# Changing a nanobody's interface with a DNA primase

The starting design was a 113-residue nanobody that met its target, a DNA primase from Alphaproteobacteria (possibly a single domain of it), mainly through CDR1 and CDR2. All structures and binding effects described here were computed, and none was measured.

Target sequence: MRLMLIAALSTLPLSATAQNPICAPTGEIVARAVEARKDGQEAPQAIKVISADMTGEMAPYEPAVQPLVDWVYTLDEGQLAEDVAGSYVTQCEAQ

Starting design: DVQLQASGGGSVQAGGSLRLSCVASQNVSKFFFIGWYRQVPGSQRERVALIMLPMIYYAGSVEGRFTISRDNAKNSIYLQMNNLKPEDSAVYYCRATPSSPYWGQGTQVTVSS

In silico complex, binder last:
Amino acid sequence: MRLMLIAALSTLPLSATAQNPICAPTGEIVARAVEARKDGQEAPQAIKVISADMTGEMAPYEPAVQPLVDWVYTLDEGQLAEDVAGSYVTQCEAQ
Amino acid sequence: DVQLQASGGGSVQAGGSLRLSCVASQNVSKFFFIGWYRQVPGSQRERVALIMLPMIYYAGSVEGRFTISRDNAKNSIYLQMNNLKPEDSAVYYCRATPSSPYWGQGTQVTVSS
Repeated sequence: MRLMLIAALSTLPLSATAQNPICAPTGEIVARAVEARKDGQEAPQAIKVISADMTGEMAPYEPAVQPLVDWVYTLDEGQLAEDVAGSYVTQCEAQ
Repeated sequence: DVQLQASGGGSVQAGGSLRLSCVASQNVSKFFFIGWYRQVPGSQRERVALIMLPMIYYAGSVEGRFTISRDNAKNSIYLQMNNLKPEDSAVYYCRATPSSPYWGQGTQVTVSS
């Protein structure tokens, strides 16, 4: 049904700009995991610190912290030098 | 670039099962996205099952019947297909990110009545 597309353009501009609402919050978790790893933090500490910040609107995403941090910590140095969070968000939004 | 090789297709009667495998040239634990797709000649490629960390998604037509998984020790990605129907007949492809931009060869699944 394409009525929602027309209504979204006229009445709900926030809905028109958000393709998949999970992608930006989980992309932020990825970005923080990359920073923690580049700073030399161990994965368990990074999980604890990032999870502690999953409050308010971010609270629903706390379960994503461990699997995303664990994934980031499997990457090699060449992969970390690239825009990991940007690639994650781009692929997430394409789904 | 990561190379992926899909296999495990074949012919089966409706109601049967198949398990597709995809072997990667790199460690599959490094992928945040792993997907199975299928294509019938003359149609666009359809998304079948995706792991997009931390989530797993299935096409509505296969939910409850198909299961995507990975096995880091065997460097492999699987699609378990149960209760197969004739409309599941297609060439199946796997894809992963970060990976090569090309699809590689698919594996044919044929389900007969």

Residues are numbered sequentially along each chain, without an antibody numbering scheme. In CDR1, Lys30 lay against the target's Thr74, formed a salt bridge with Asp76 and hydrogen-bonded through its backbone to Trp71. The binder's Phe32 and Phe33 together covered the target's Trp71, Tyr88, Gln91 and Gln95. CDR2 residues 52 to 55 stretched across the target's Tyr88, Cys92, Trp71, Pro67, Ala64 and Ile22, while framework Arg47 hydrogen-bonded to the backbone of target Gln95.

Each design was made from the best one so far, the incumbent, and compared with it.

## Phe32 to Pro and Ser99 to Leu

Changing Phe32 in CDR1 to Pro and Ser99 in CDR3 to Leu gave a better predicted binder, which became the incumbent. Pro32 kept the target's Trp71 and Tyr88 but let go of Gln91. Ser99 had made no lasting contact, whereas Leu99 settled against the target's Trp71, Leu75, Gln79 and Val84, a largely nonpolar patch suited to a hydrocarbon side chain.

The binder also shifted, bringing its Phe33 onto the target's Tyr88 and Cys92 and breaking the salt bridge. This design alone could not apportion the gain between the changes.

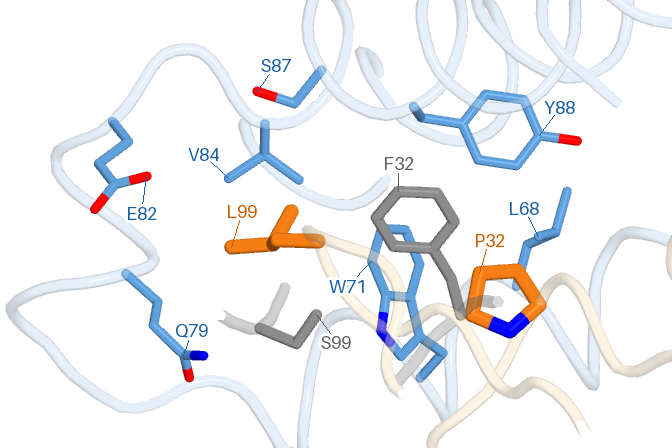
Phe32 to Pro and Ser99 to Leu near target Trp71, Val84 and Tyr88, with old side chains gray, new ones orange and target residues blue. Throughout, dashed lines are the polar contacts of just the one model drawn; the text follows the consensus of the predictions, so the two can differ.

## Leu99 to Asn

With Asn replacing Leu99, predicted binding was far weaker, and the incumbent stood. Leucine had rested on the target's Trp71, Leu75, Gln79 and Val84, but the new design could not be placed reliably on the target. Asparagine is similar in size, so its polar amide was probably a poor match for this patch.

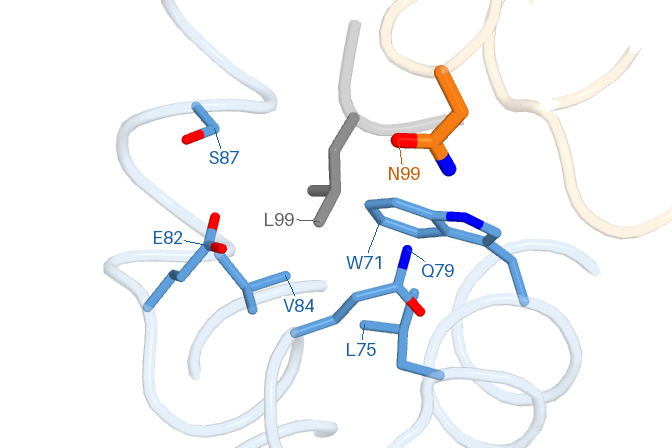
Leu99 to Asn, laid onto the earlier design's pose, near target Trp71, Leu75, Gln79 and Val84.

## Lys30 to Asn

Predicted affinity rose when Lys30 in CDR1 became Asn, and the change was kept. Lysine had touched the target's Thr74 and made a backbone hydrogen bond to Trp71; asparagine simply leaned on Trp71. The binder's Pro54 moved from the target's Pro63 and Ala64 to Tyr61. With its salt bridge already gone, the long, charged lysine may have offered little, although the contacts did not clearly explain the gain.

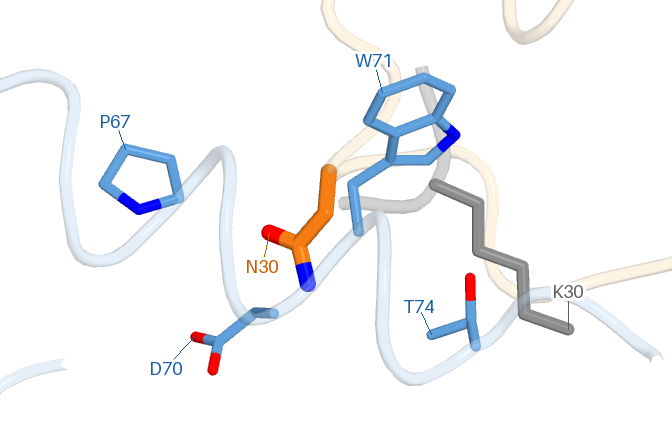
Lys30 to Asn beside target Pro67, Asp70, Trp71 and Thr74.

## Pro98 to Asn

The calculation favored changing Pro98 in CDR3 to Asn, making this design the incumbent. Proline had only grazed the target's Trp71, while asparagine hydrogen-bonded to it. An amide can pair with the indole NH of tryptophan, which may have helped, as may the greater freedom of the loop. The binder's Pro54 returned to the target's Pro63 and Ala64.

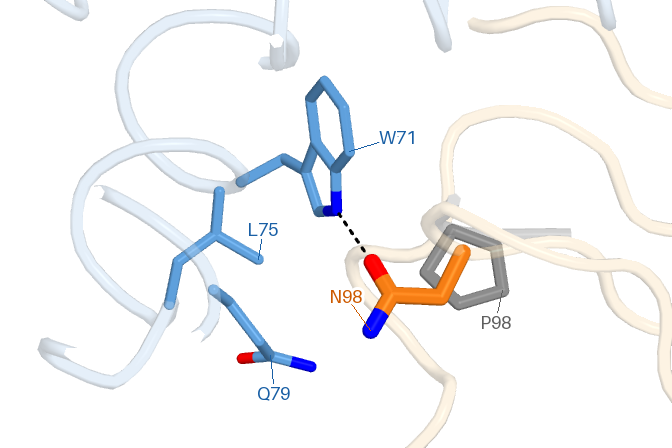
Pro98 to Asn near target Trp71, Leu75 and Gln79.

## Phe33 to Ile

Replacing Phe33 in CDR1 with Ile left predicted binding about the same, so Phe stayed. Both side chains contacted the target's Tyr88, Gln91, Cys92 and Gln95, suggesting that nonpolar bulk mattered here more than aromaticity. Elsewhere, the binder's Tyr37 gained a hydrogen bond to target Gln95, and Asn98 lost its bond to target Trp71.

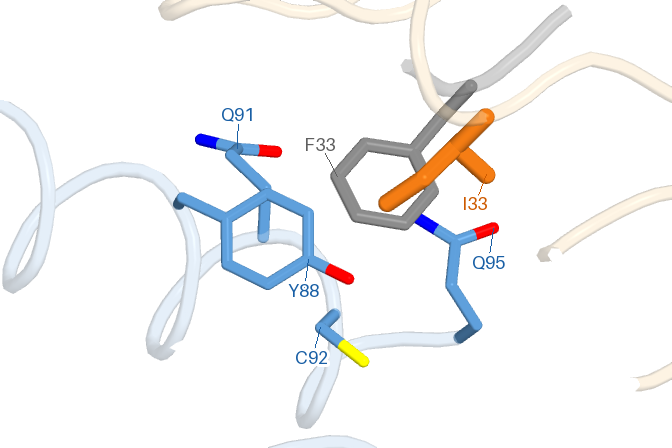
Phe33 to Ile among target Tyr88, Gln91, Cys92 and Gln95.

## Leu50 to Pro

Changing Leu50 in CDR2 to Pro produced a poorer predicted binder, which was set aside. Leucine had lain against the target's Gln95, which proline scarcely reached. Proline also lacks a backbone NH and may have strained the strand leading into the loop. New contacts from the binder's Tyr37 and Tyr57, to target Gln95 and Ile22 respectively, did not compensate.

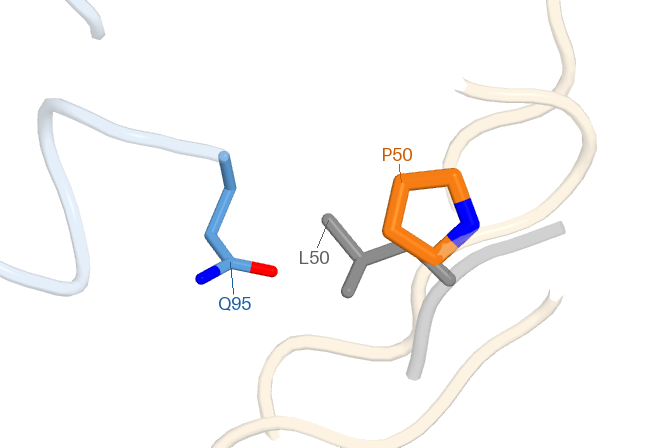
Leu50 to Pro next to target Gln95.

## Leu99 to Ser

When Leu99 reverted to Ser, predicted affinity fell sharply, and Leu was retained. Serine made a backbone hydrogen bond to the target's Gln91 but abandoned leucine's contacts with Trp71, Gln79 and Val84. The binder's Asn30 and Asn98 also lost their interactions with Trp71. This reversal isolated Leu99's contribution in the incumbent and, like the Asn design, suggested that the patch needed nonpolar cover.

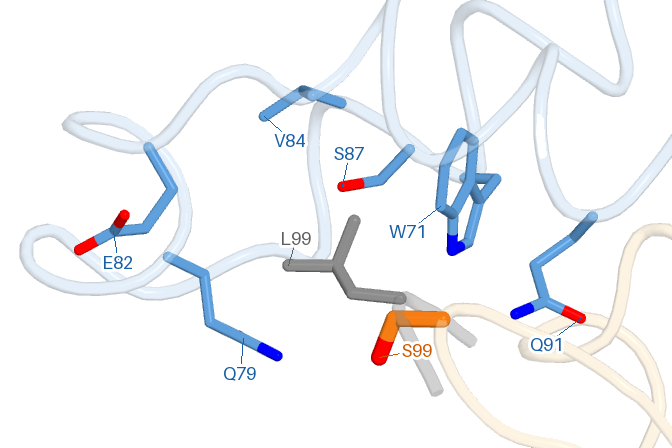
Leu99 to Ser near target Trp71, Gln79, Val84 and Gln91.

## Phe33 to Tyr

Tyr in place of Phe33 was strongly disfavored by the calculation and was not kept. The ring preserved its contacts with the target's Tyr88, Gln91, Cys92 and Gln95, and tyrosine added a hydrogen bond to the Tyr88 backbone. The binder's Asn98 lost its bond to target Trp71, but that had also happened with the tolerated Ile. The contacts therefore left the large loss unexplained; perhaps the hydroxyl was costly to bury or crowded the site.

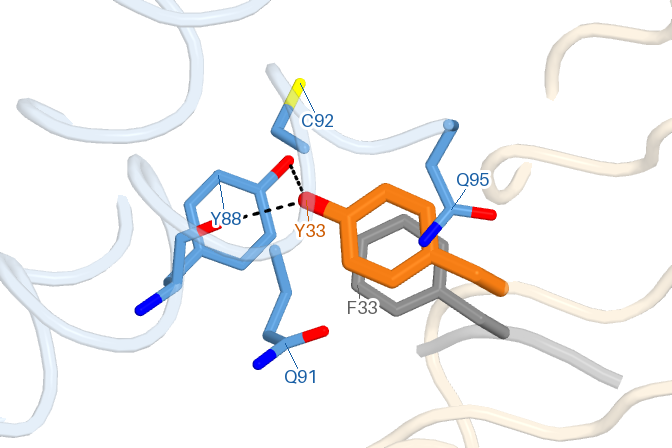
Phe33 to Tyr among target Tyr88, Gln91, Cys92 and Gln95.

## Thr97 to Asn

Changing Thr97 in CDR3 to Asn made little difference to predicted affinity, and the incumbent remained. Asparagine kept threonine's contact with the target's Gln91 and added a hydrogen bond to it, as did the backbone of binder Asn98. Such bonds may merely have replaced bonds to water.

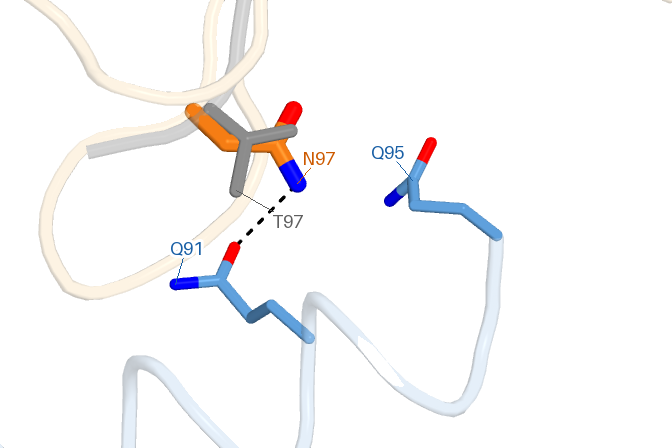
Thr97 to Asn beside target Gln91 and Gln95.

## Met52 to Lys

The design with Met52 in CDR2 changed to Lys was a comparable predicted binder, and Met stayed. Like methionine, lysine lay along the target's Ile22 and Gln95. It also touched Cys92 and hydrogen-bonded to Asn20 and the Cys92 backbone. Its long carbon chain plausibly stood in for methionine, while the cost of stripping water from its charged tip may have offset the new bonds.

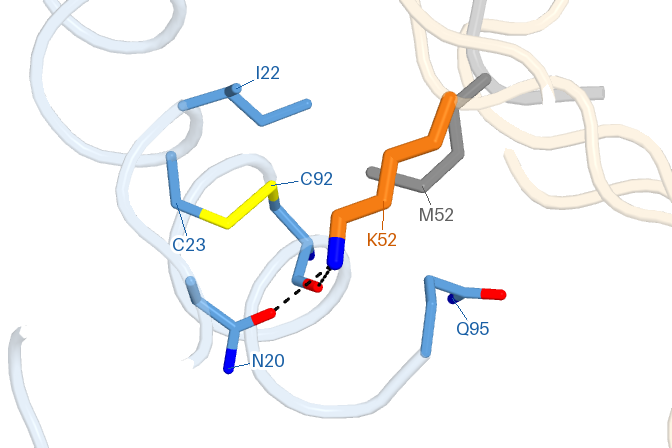
Met52 to Lys near target Asn20, Ile22, Cys92 and Gln95.

## Arg95 to Gln

Predicted binding was essentially unchanged when the binder's Arg95, at the base of CDR3, became Gln, and Arg was retained. Arginine had only brushed the target's Gln91 and Gln95, and glutamine brushed just the latter. The positive charge seemed dispensable at this marginal position.

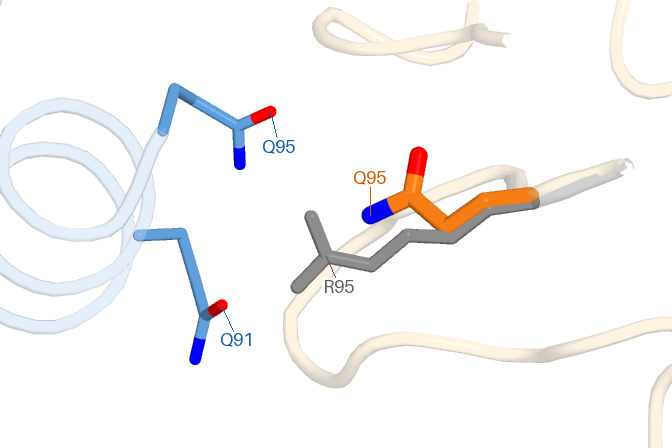
Binder Arg95 to Gln near target Gln91 and Gln95.

## Asn30 to Asp and Met52 to Tyr

Changing Asn30 to Asp together with Met52 to Tyr made predicted binding weaker, and neither change was adopted. Asp30 traded contact with the target's Trp71 and Thr74 for a backbone hydrogen bond to Trp71. Tyr52 kept the target's Ile22 and Gln95, reached Cys92 and hydrogen-bonded to Asn20, while binder Asn98 lost its bond to target Trp71. A negative charge near the target's Asp70 or the rigid ring could have been responsible, but neither change was tested alone.

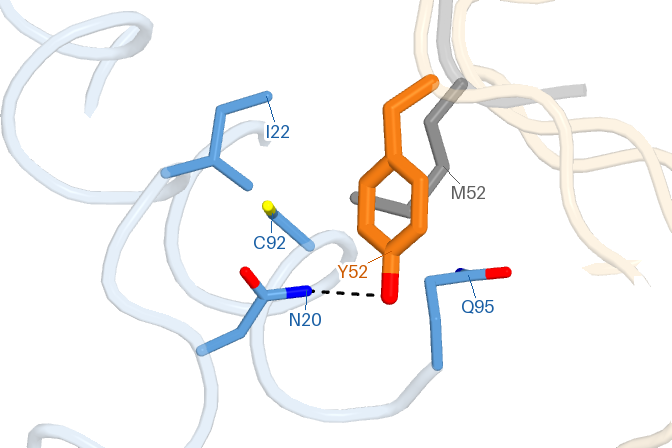
Met52 to Tyr near target Asn20, Ile22, Cys92 and Gln95.

## Leu53 to Pro

Pro in place of Leu53 in CDR2 raised predicted affinity, and this design became the incumbent. Leucine had touched the target's Pro67; proline touched both Pro67 and Ala64. Its compact ring may have fitted these small helical residues better while stiffening the loop.

The backbones of binder Asn30 and Leu99 gained hydrogen bonds to target Trp71 and Gln91, respectively. Binder Asn98 lost its bond to Trp71 and Leu50 left target Gln95, so neither interaction appeared essential.

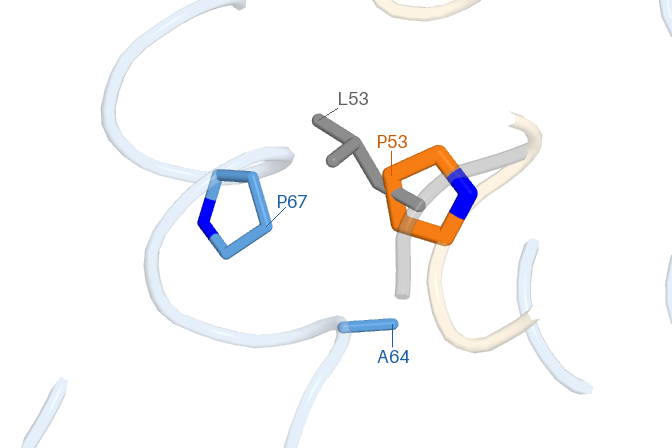
Leu53 to Pro beside target Ala64 and Pro67, with the old binder laid onto the new pose.

## Arg95 to Phe

The calculation disfavored changing the binder's Arg95 to Phe, and the incumbent held. Arginine had hardly met the target's Ala94 and Gln95, whereas phenylalanine pressed against Gln95. However, binder Phe33 lost contact with that residue, and the backbone bonds from Asn30 and Leu99 disappeared. Since flexible Gln had been tolerated, the rigid ring may have displaced more useful interactions.

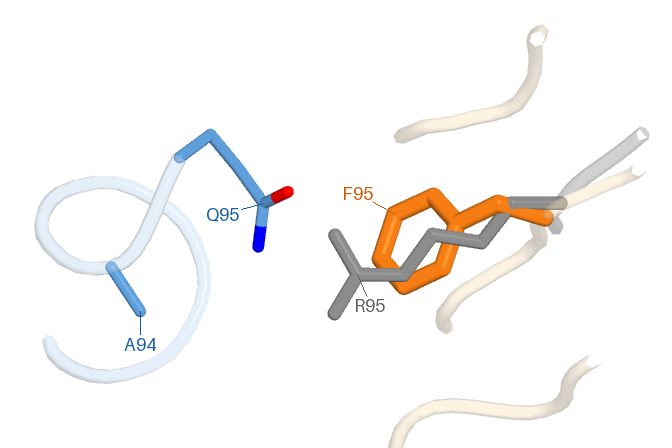
Binder Arg95 to Phe near target Ala94 and Gln95.

## Ser100 to Val

Changing Ser100 in CDR3 to Val left predicted affinity roughly level, and Ser stayed. Both residues only skimmed the target's Gln91, so the added nonpolar surface apparently had little to cover.

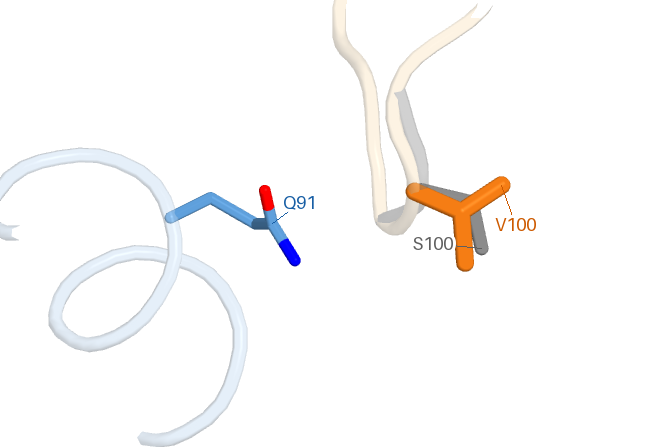
Ser100 to Val near target Gln91.

## Pro54 to Leu and Leu99 to Ile

Combining Pro54 to Leu with Leu99 to Ile gave a much poorer predicted binder, which was discarded. Leu54 kept proline's contacts with the target's Tyr61, Pro63 and Ala64, but the neighboring Pro53 left Ala64 and Pro67 for Tyr88. Ile99 touched the target's Leu75, Gln79 and Val84, losing Trp71 and the backbone bond to Gln91. A looser CDR2, isoleucine's branching close to the backbone, or both could account for the loss.

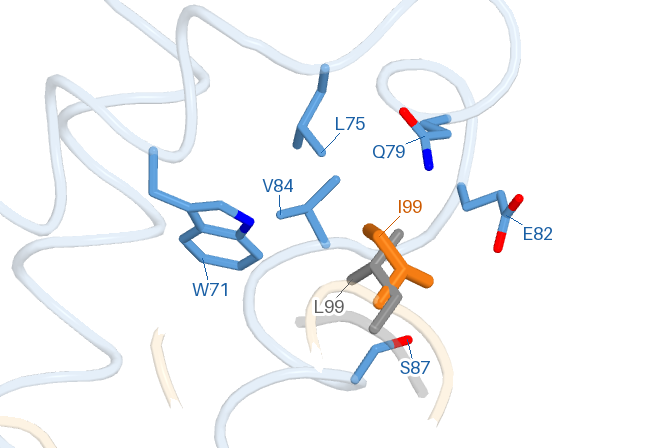
Leu99 to Ile near target Trp71, Leu75, Gln79 and Val84.

## The final design

The best design was the one produced by Leu53 to Pro, which also carried Lys30 to Asn, Phe32 to Pro, Pro98 to Asn and Ser99 to Leu. It was a far better predicted binder than the start, with a confidently modelled interface.

Final design: DVQLQASGGGSVQAGGSLRLSCVASQNVSNFPFIGWYRQVPGSQRERVALIMPPMIYYAGSVEGRFTISRDNAKNSIYLQMNNLKPEDSAVYYCRATNLSPYWGQGTQVTVSS

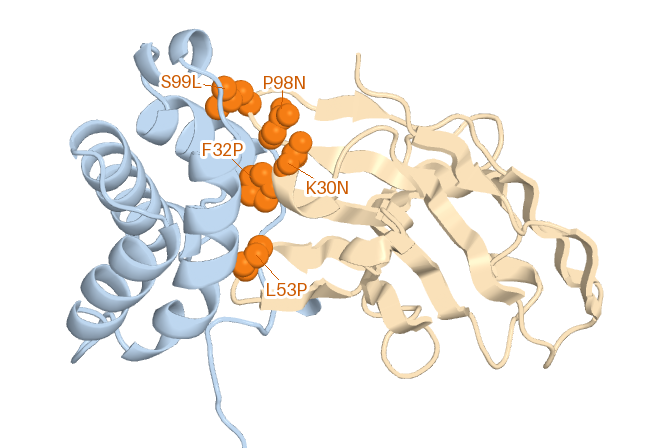
The whole final complex, with the target pale blue, the binder pale orange and side chains that differ from the start shown as orange spheres.

## What this target wants from a binder

The predictions favored close coverage of the target's Trp71 and Tyr88. Binder position 99 had the clearest preference: Leu against Trp71 and Gln79, with polar Asn and Ser strongly disfavored and Ile never tested alone. Asn at 30 and 98 and Pro at 32 completed the cover of Trp71. Position 33, against Tyr88, Gln91 and Cys92, accepted nonpolar Phe or Ile but not Tyr.

In CDR2, the calculation favored Pro53 against the target's Ala64 and Pro67, with Pro54 retained beside it. Position 52 accepted a long, flexible Met or Lys along target Ile22. Binder positions 97 and 100 were indifferent to the changes tried, while Pro at 50 and Phe at 95 were best avoided. Extra hydrogen bonds often brought no predicted gain, and the calculation seemed to reward side chains whose shape and polarity suited the surface beneath them.